Researcher: The target is the transcription antitermination protein NusB: MKSARRRSRELATQGLYQWLLSGSPGGEIDAQLRGAQGFDKADHEHLDAILHGVIRDSEALSAAIAPCLDRPIEQLSPVERAVLLVAAFELKNHVDIPYRVVINEAVELAKTFGGADGYKYVNGVLDKLSAQLRVDETQAARKR

The starting minibinder is: QEERLNRLEIRAFILAMELPADLPGVGLARRAAGAIMDRAMEVRRRAREGTASREEVEDALRRLGRAVDLLDRHGNDPEKAEELARRIAELLR

The two are predicted to dock like this:
């Protein structure tokens, strides 16, 4: 059974995908997501935080992601960009979520839409990003 | 034209998201959705660069529309997953 937070990440990715392609205002995306399958079972507070937080902070989040990439962020597929933005937001703003959970959820999102390499690339980028955004947590994990 | 491309791409994304993870053959339907999205991205790029004519973009939109319709109607049917993937691949040629 899919958790309420996994559903909120999926819907946020859907909304961010639309935002990346069309530039629709966050309020319009919110209205469309209310009609999406699974909305009633999502964690609405988490969905709202991710969607609007990423849109608000997209420049800073993209700047954090860019050094971890092997190509310009504009050359990523919109799905890869959306998934990475969600993960970067959670790594930065939701320290109560363990970094390995954030990475696992991002990989699962990428697998849903993936070309052969998409989820592996997402995993590698987020390993690098988490080492920068969750220094204490990742250093503790390496000692084990 | 670009607005229609975006709507079709988003629709394919949503349909793939809505498929049950434990559906037999779901990987084929999800891969077909990915192919639709990749094709839409290519057509958008060519339209923006001027390397596709208005007629070529319109033909692509019709093919993408049919592919999305097939995914919508048959993506939940595991017995049709291989035929669905084949028909969508033909439409995206």

Modeller: All structures and binding effects here are computed predictions, not measurements.

Researcher: Is E9L+F13S likely to hurt the interaction?

Modeller: Yes, predicted binding weakens, so the start remains the parent. Both positions lie on the binder's first helix. Glu9 hydrogen-bonds to target Tyr17 and touches target Leu21, while binder Phe13 nestles among NusB's Thr13, Gln14, Tyr17, Val79 and Phe113. Serine probably cannot fill that space, but the variant has no reliable pose, and either substitution could be responsible.

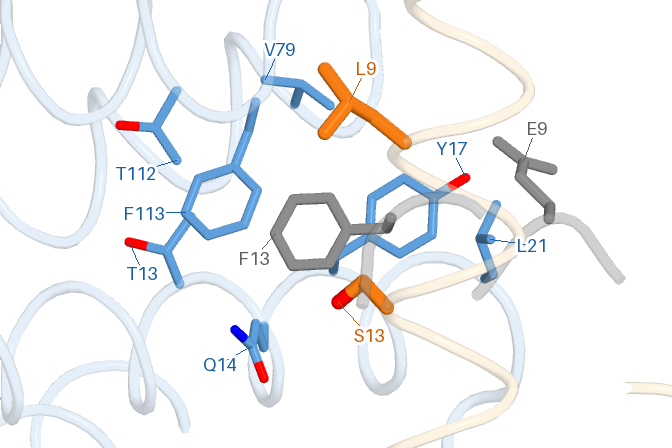
E9L+F13S near target Tyr17, Leu21 and Phe113, with old side chains gray, new ones orange and target residues blue. Here and below, any dashes link polar atoms that lie close in one sampled model; some don't hold up in repeat predictions, and the text doesn't count them.

Researcher: Does I14V leave binding intact?

Modeller: Yes, and it improves predicted binding, making this the parent. On the first helix, the smaller valine rests against target Gln14 just as isoleucine does. Binder Arg31 gains contact with target Gly114, but the local contacts don't explain the improvement.

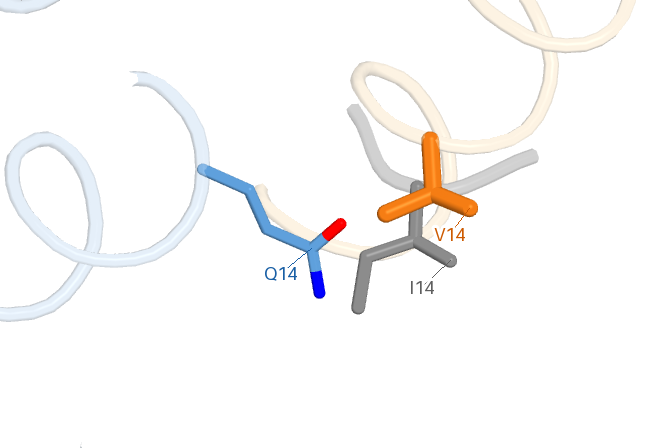
I14V beside target Gln14.

Researcher: What would you expect from F13Y+A16S?

Modeller: Expect much weaker binding, with no dependable pose. Binder Ala16, on the first helix, only grazes target Thr112. Tyrosine adds a hydroxyl to the binder's enclosed Phe13 ring, which may be costly to bury, though the two effects aren't separated.

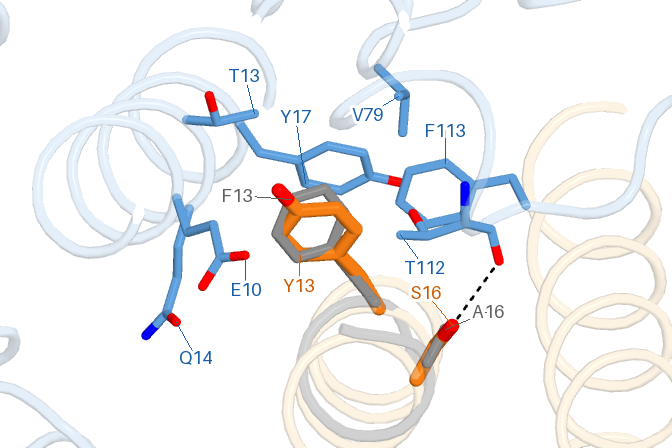
F13Y+A16S near target Gln14, Tyr17, Thr112 and Phe113.

Researcher: Will F13S+R31T let the binder engage more strongly?

Modeller: No, far less strongly in the prediction, and its placement is uncertain. The binder gives up the Phe13 ring and second-helix Arg31, which meets target Gly114. Short polar replacements plausibly leave both patches uncovered.

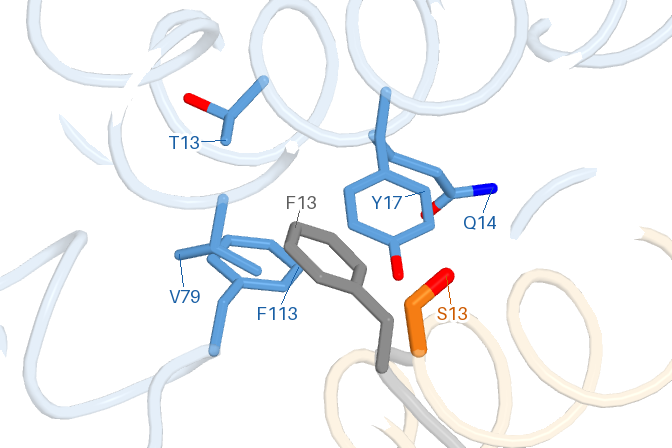
F13S among target Thr13, Gln14, Tyr17, Val79 and Phe113.

Researcher: Is N6D+I10M likely to hurt?

Modeller: Yes, modelled binding falls, without a trustworthy pose. On the first helix, Asn6 brushes target Leu21, and Ile10 lies against NusB's Tyr17, Gln18 and Leu21. Either a new charge or a more flexible side chain might suit this largely nonpolar patch poorly.

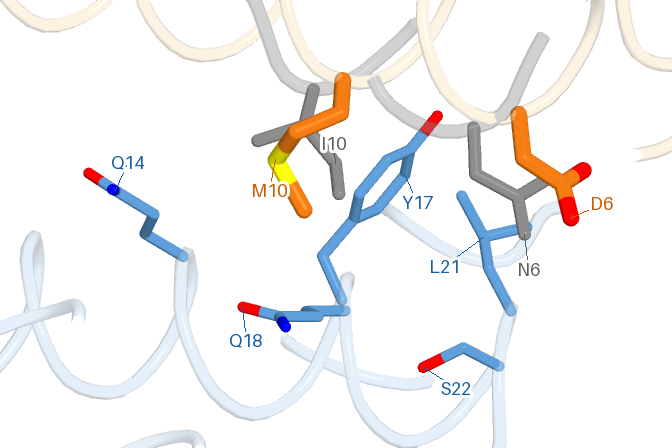
N6D+I10M near target Tyr17, Gln18, Leu21 and Ser22.

Researcher: Does E9F+E18S leave binding intact?

Modeller: No, it severely impairs predicted binding, and no clear pose emerges. Phenylalanine adds bulk beside target Tyr17 and cannot keep the hydrogen bond. Serine may be too short to reach target Gln37, which the binder's first-helix Glu18 touches.

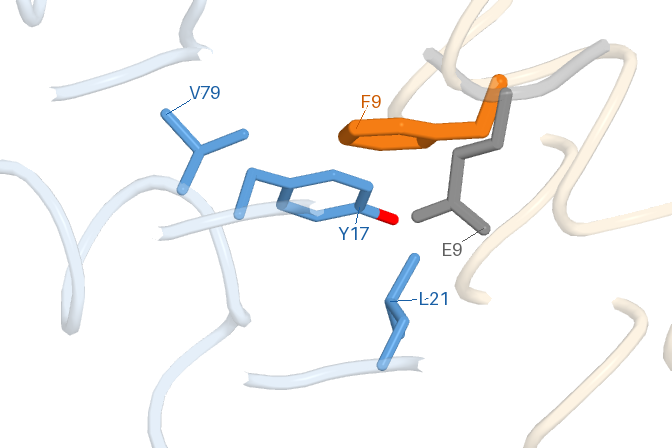
E9F near target Tyr17, Leu21 and Val79.

Researcher: What would you expect from E9V alone?

Modeller: Expect much weaker binding. This isolates binder position 9, although the new contacts are uncertain. Valine cannot hydrogen-bond to target Tyr17, and its branching near the backbone may suit both the helix and this site poorly.

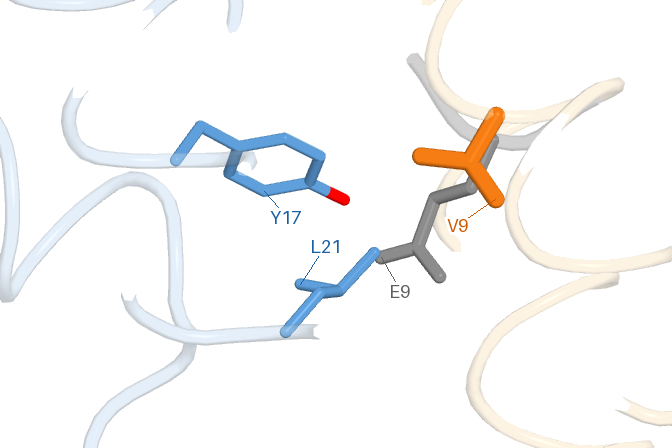
E9V beside target Tyr17 and Leu21.

Researcher: Will E2D+E9R strengthen engagement?

Modeller: No, computed binding is far weaker, with no settled pose. Binder Glu2, early in the first helix, has no steady target contact. That casts suspicion on the long, positive arginine beside target Tyr17 and Leu21, without proving it responsible.

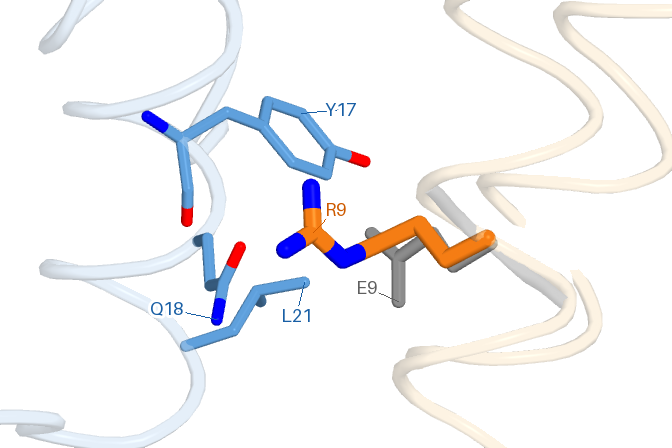
E9R laid onto the parent's pose, near target Tyr17, Gln18 and Leu21.

Researcher: Is R30S likely to hurt the interaction?

Modeller: Yes, it is predicted to. Arg30, on the binder's second helix, leans against target Thr112. Serine probably lacks the reach, though there is no reliable pose to confirm that.

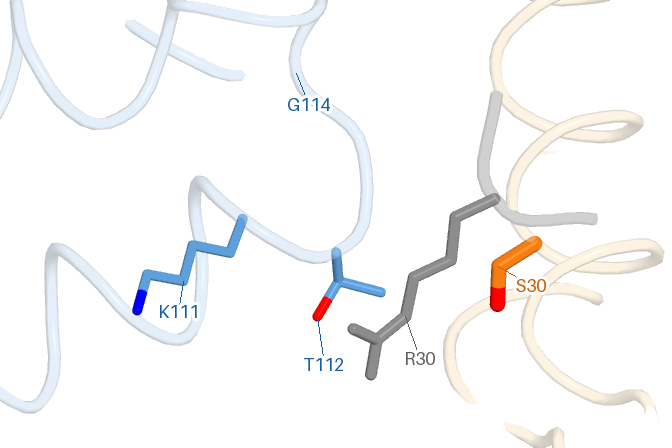
R30S near target Lys111, Thr112 and Gly114.

Researcher: Does I10M+R30L leave binding intact?

Modeller: No, predicted binding drops sharply, leaving the arrangement unresolved. The binder's contacts with target Tyr17, Gln18 and Leu21 on one side and Thr112 on the other may both suffer. Both replacements are hydrophobic, so that property alone seems insufficient.

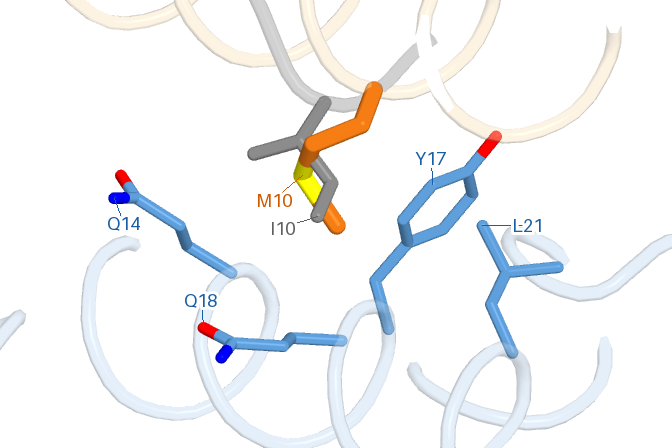
I10M near target Gln14, Tyr17, Gln18 and Leu21.

Researcher: What would you expect from F13W+R30L?

Modeller: Expect far weaker binding, with no credible placement. Tryptophan may be too large for the space between target Tyr17 and Phe113, but losing binder Arg30 could also account for the decline.

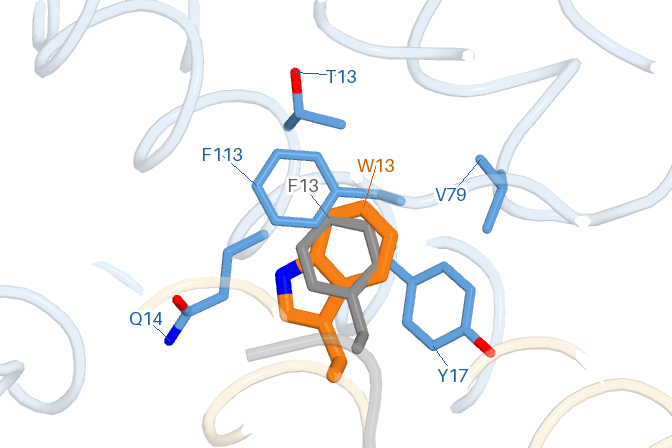
F13W among target Thr13, Gln14, Tyr17, Val79 and Phe113.

Researcher: Will A16M+R44K let the binder engage more strongly?

Modeller: Yes, more strongly by prediction, and this becomes the parent. Where binder Ala16 only skims target Thr112, Met16 reaches target Phe113, and methionine generally suits aromatic rings. Second-helix position 44 hardly meets target Leu21 with either side chain. Binder Arg30, Arg31 and Met41 lose their contacts with target Thr112, Gly114 and Ser77, respectively. The new packing may outweigh those losses, though neither substitution is isolated.

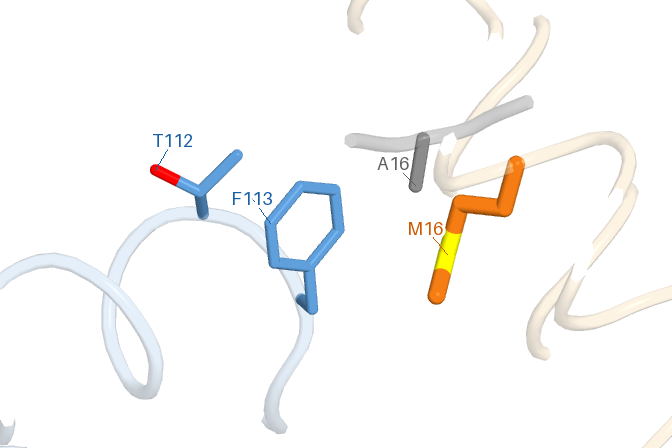
A16M beside target Thr112 and Phe113.

Researcher: Is M16K+A21D likely to hurt?

Modeller: Yes, modelled binding weakens. Binder Lys16 hydrogen-bonds to the backbone of target Phe113, replacing methionine's packing. In the binder's loop, Asp21 just reaches target Lys2, where alanine has no steady contact. Binder Ile10 also loses target Tyr17. The hydrogen bond may be poor compensation for nonpolar contact.

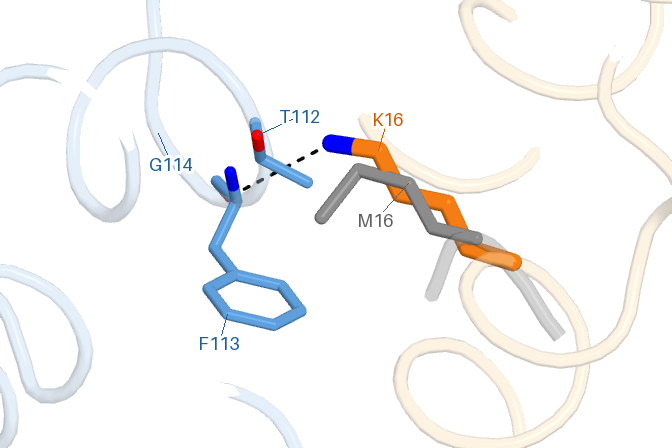
M16K near target Thr112, Phe113 and Gly114.

Researcher: Does M17V+K44W leave binding intact?

Modeller: No, it greatly impairs predicted binding. First-helix Met17 spans target Glu10 and Phe113, whereas valine keeps only Phe113. Binder Trp44 finds no steady partner, and binder Ile10 loses target Tyr17. Shorter reach at position 17 is one plausible cause.

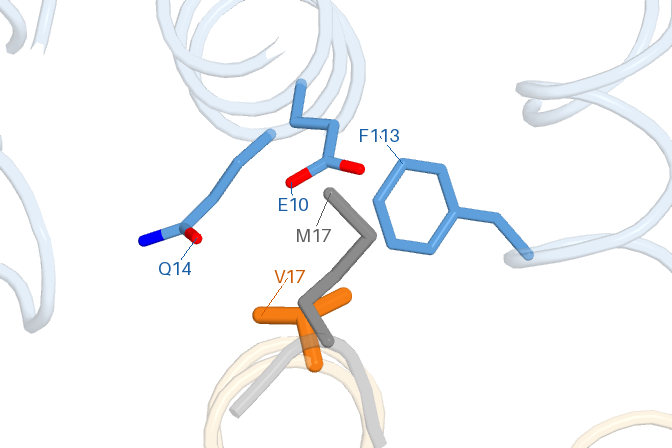
M17V near target Glu10, Gln14 and Phe113.

Researcher: What would you expect from A21D+M37L?

Modeller: Expect stronger binding, so this becomes the parent. Binder Asp21 forms a salt bridge with target Lys2, despite the like charge of target Glu10 nearby. Second-helix Met37 rests on target Tyr17 in the previous parent, while leucine only grazes it. Binder Met41 regains target Ser77, and binder Ile10 loses Tyr17. The salt bridge may help, but A21D also appears in the setback with M16K, so context seems to matter.

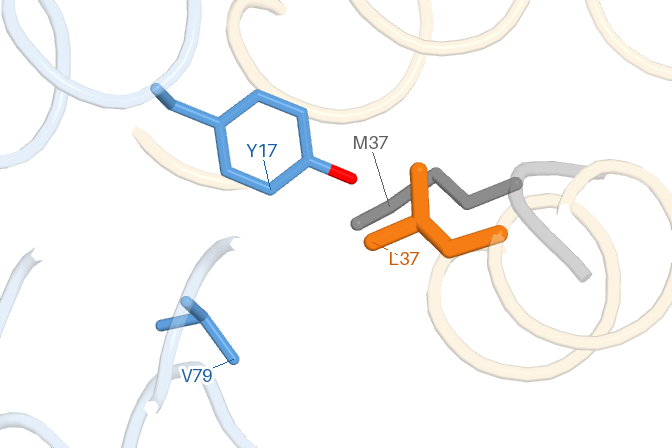
M37L near target Tyr17 and Val79.

Researcher: Will E9A+G27D+L37M strengthen engagement?

Modeller: Yes, predicted binding improves, and all three are kept. Binder Ala9 still touches target Tyr17, giving up the hydrogen bond and the contact with target Leu21. Restored Met37 and Ile10 of the binder both settle against Tyr17, while second-helix Asp27, like glycine, has no steady partner. Binder Met41 trades target Ser77 for Leu21, and binder Phe13 and Val14 lose target Val79 and Gln14, respectively. The hydrogen bond is evidently dispensable here. Perhaps small, helix-friendly alanine fits where larger replacements don't, but no single substitution can take the credit.

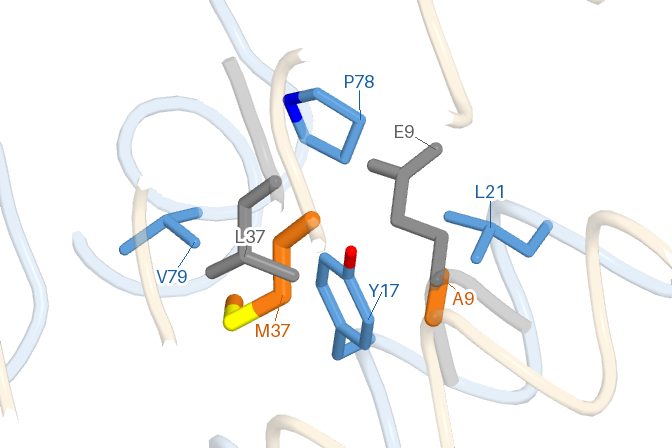
E9A+L37M near target Tyr17, Leu21, Pro78 and Val79.

Researcher: Which design ranks best overall?

Modeller: That one, with far better predicted binding than the start and a confidently modelled interface. It carries E9A+I14V+A16M+A21D+G27D+R44K: QEERLNRLAIRAFVLMMELPDDLPGVDLARRAAGAIMDRAMEVKRRAREGTASREEVEDALRRLGRAVDLLDRHGNDPEKAEELARRIAELLR

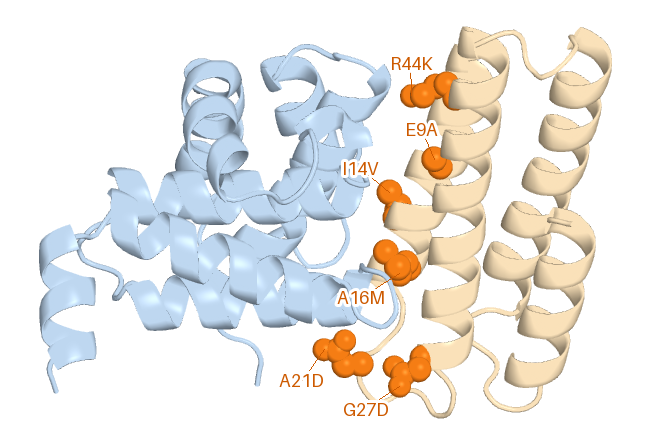
The final complex, with NusB pale blue, the binder pale orange and side chains that differ from the start as orange spheres.

Researcher: What does this target want from a binder?

Modeller: The predictions favor close nonpolar packing around NusB's Tyr17 and Phe113, with binder Phe13 spanning both. The binder's Ala9, Ile10 and Met37 surround the tyrosine, its long, flexible Met16 and Met17 cover the phenylalanine, and its Met41 meets target Leu21 and Pro78. Valine is preferred to isoleucine at binder position 14.

Around that core, they favor polar binder residues: Asn6 hydrogen-bonding to target Leu21's backbone, Glu18 against target Gln37, Asp21 paired with target Lys2, and a long Arg30 reaching target Thr112.

They most directly disfavor valine at binder position 9 and serine at 30. From combined substitutions only, they also argue against replacing Phe13 or Ile10, large replacements at 9, lysine at 16 and shortening Met17.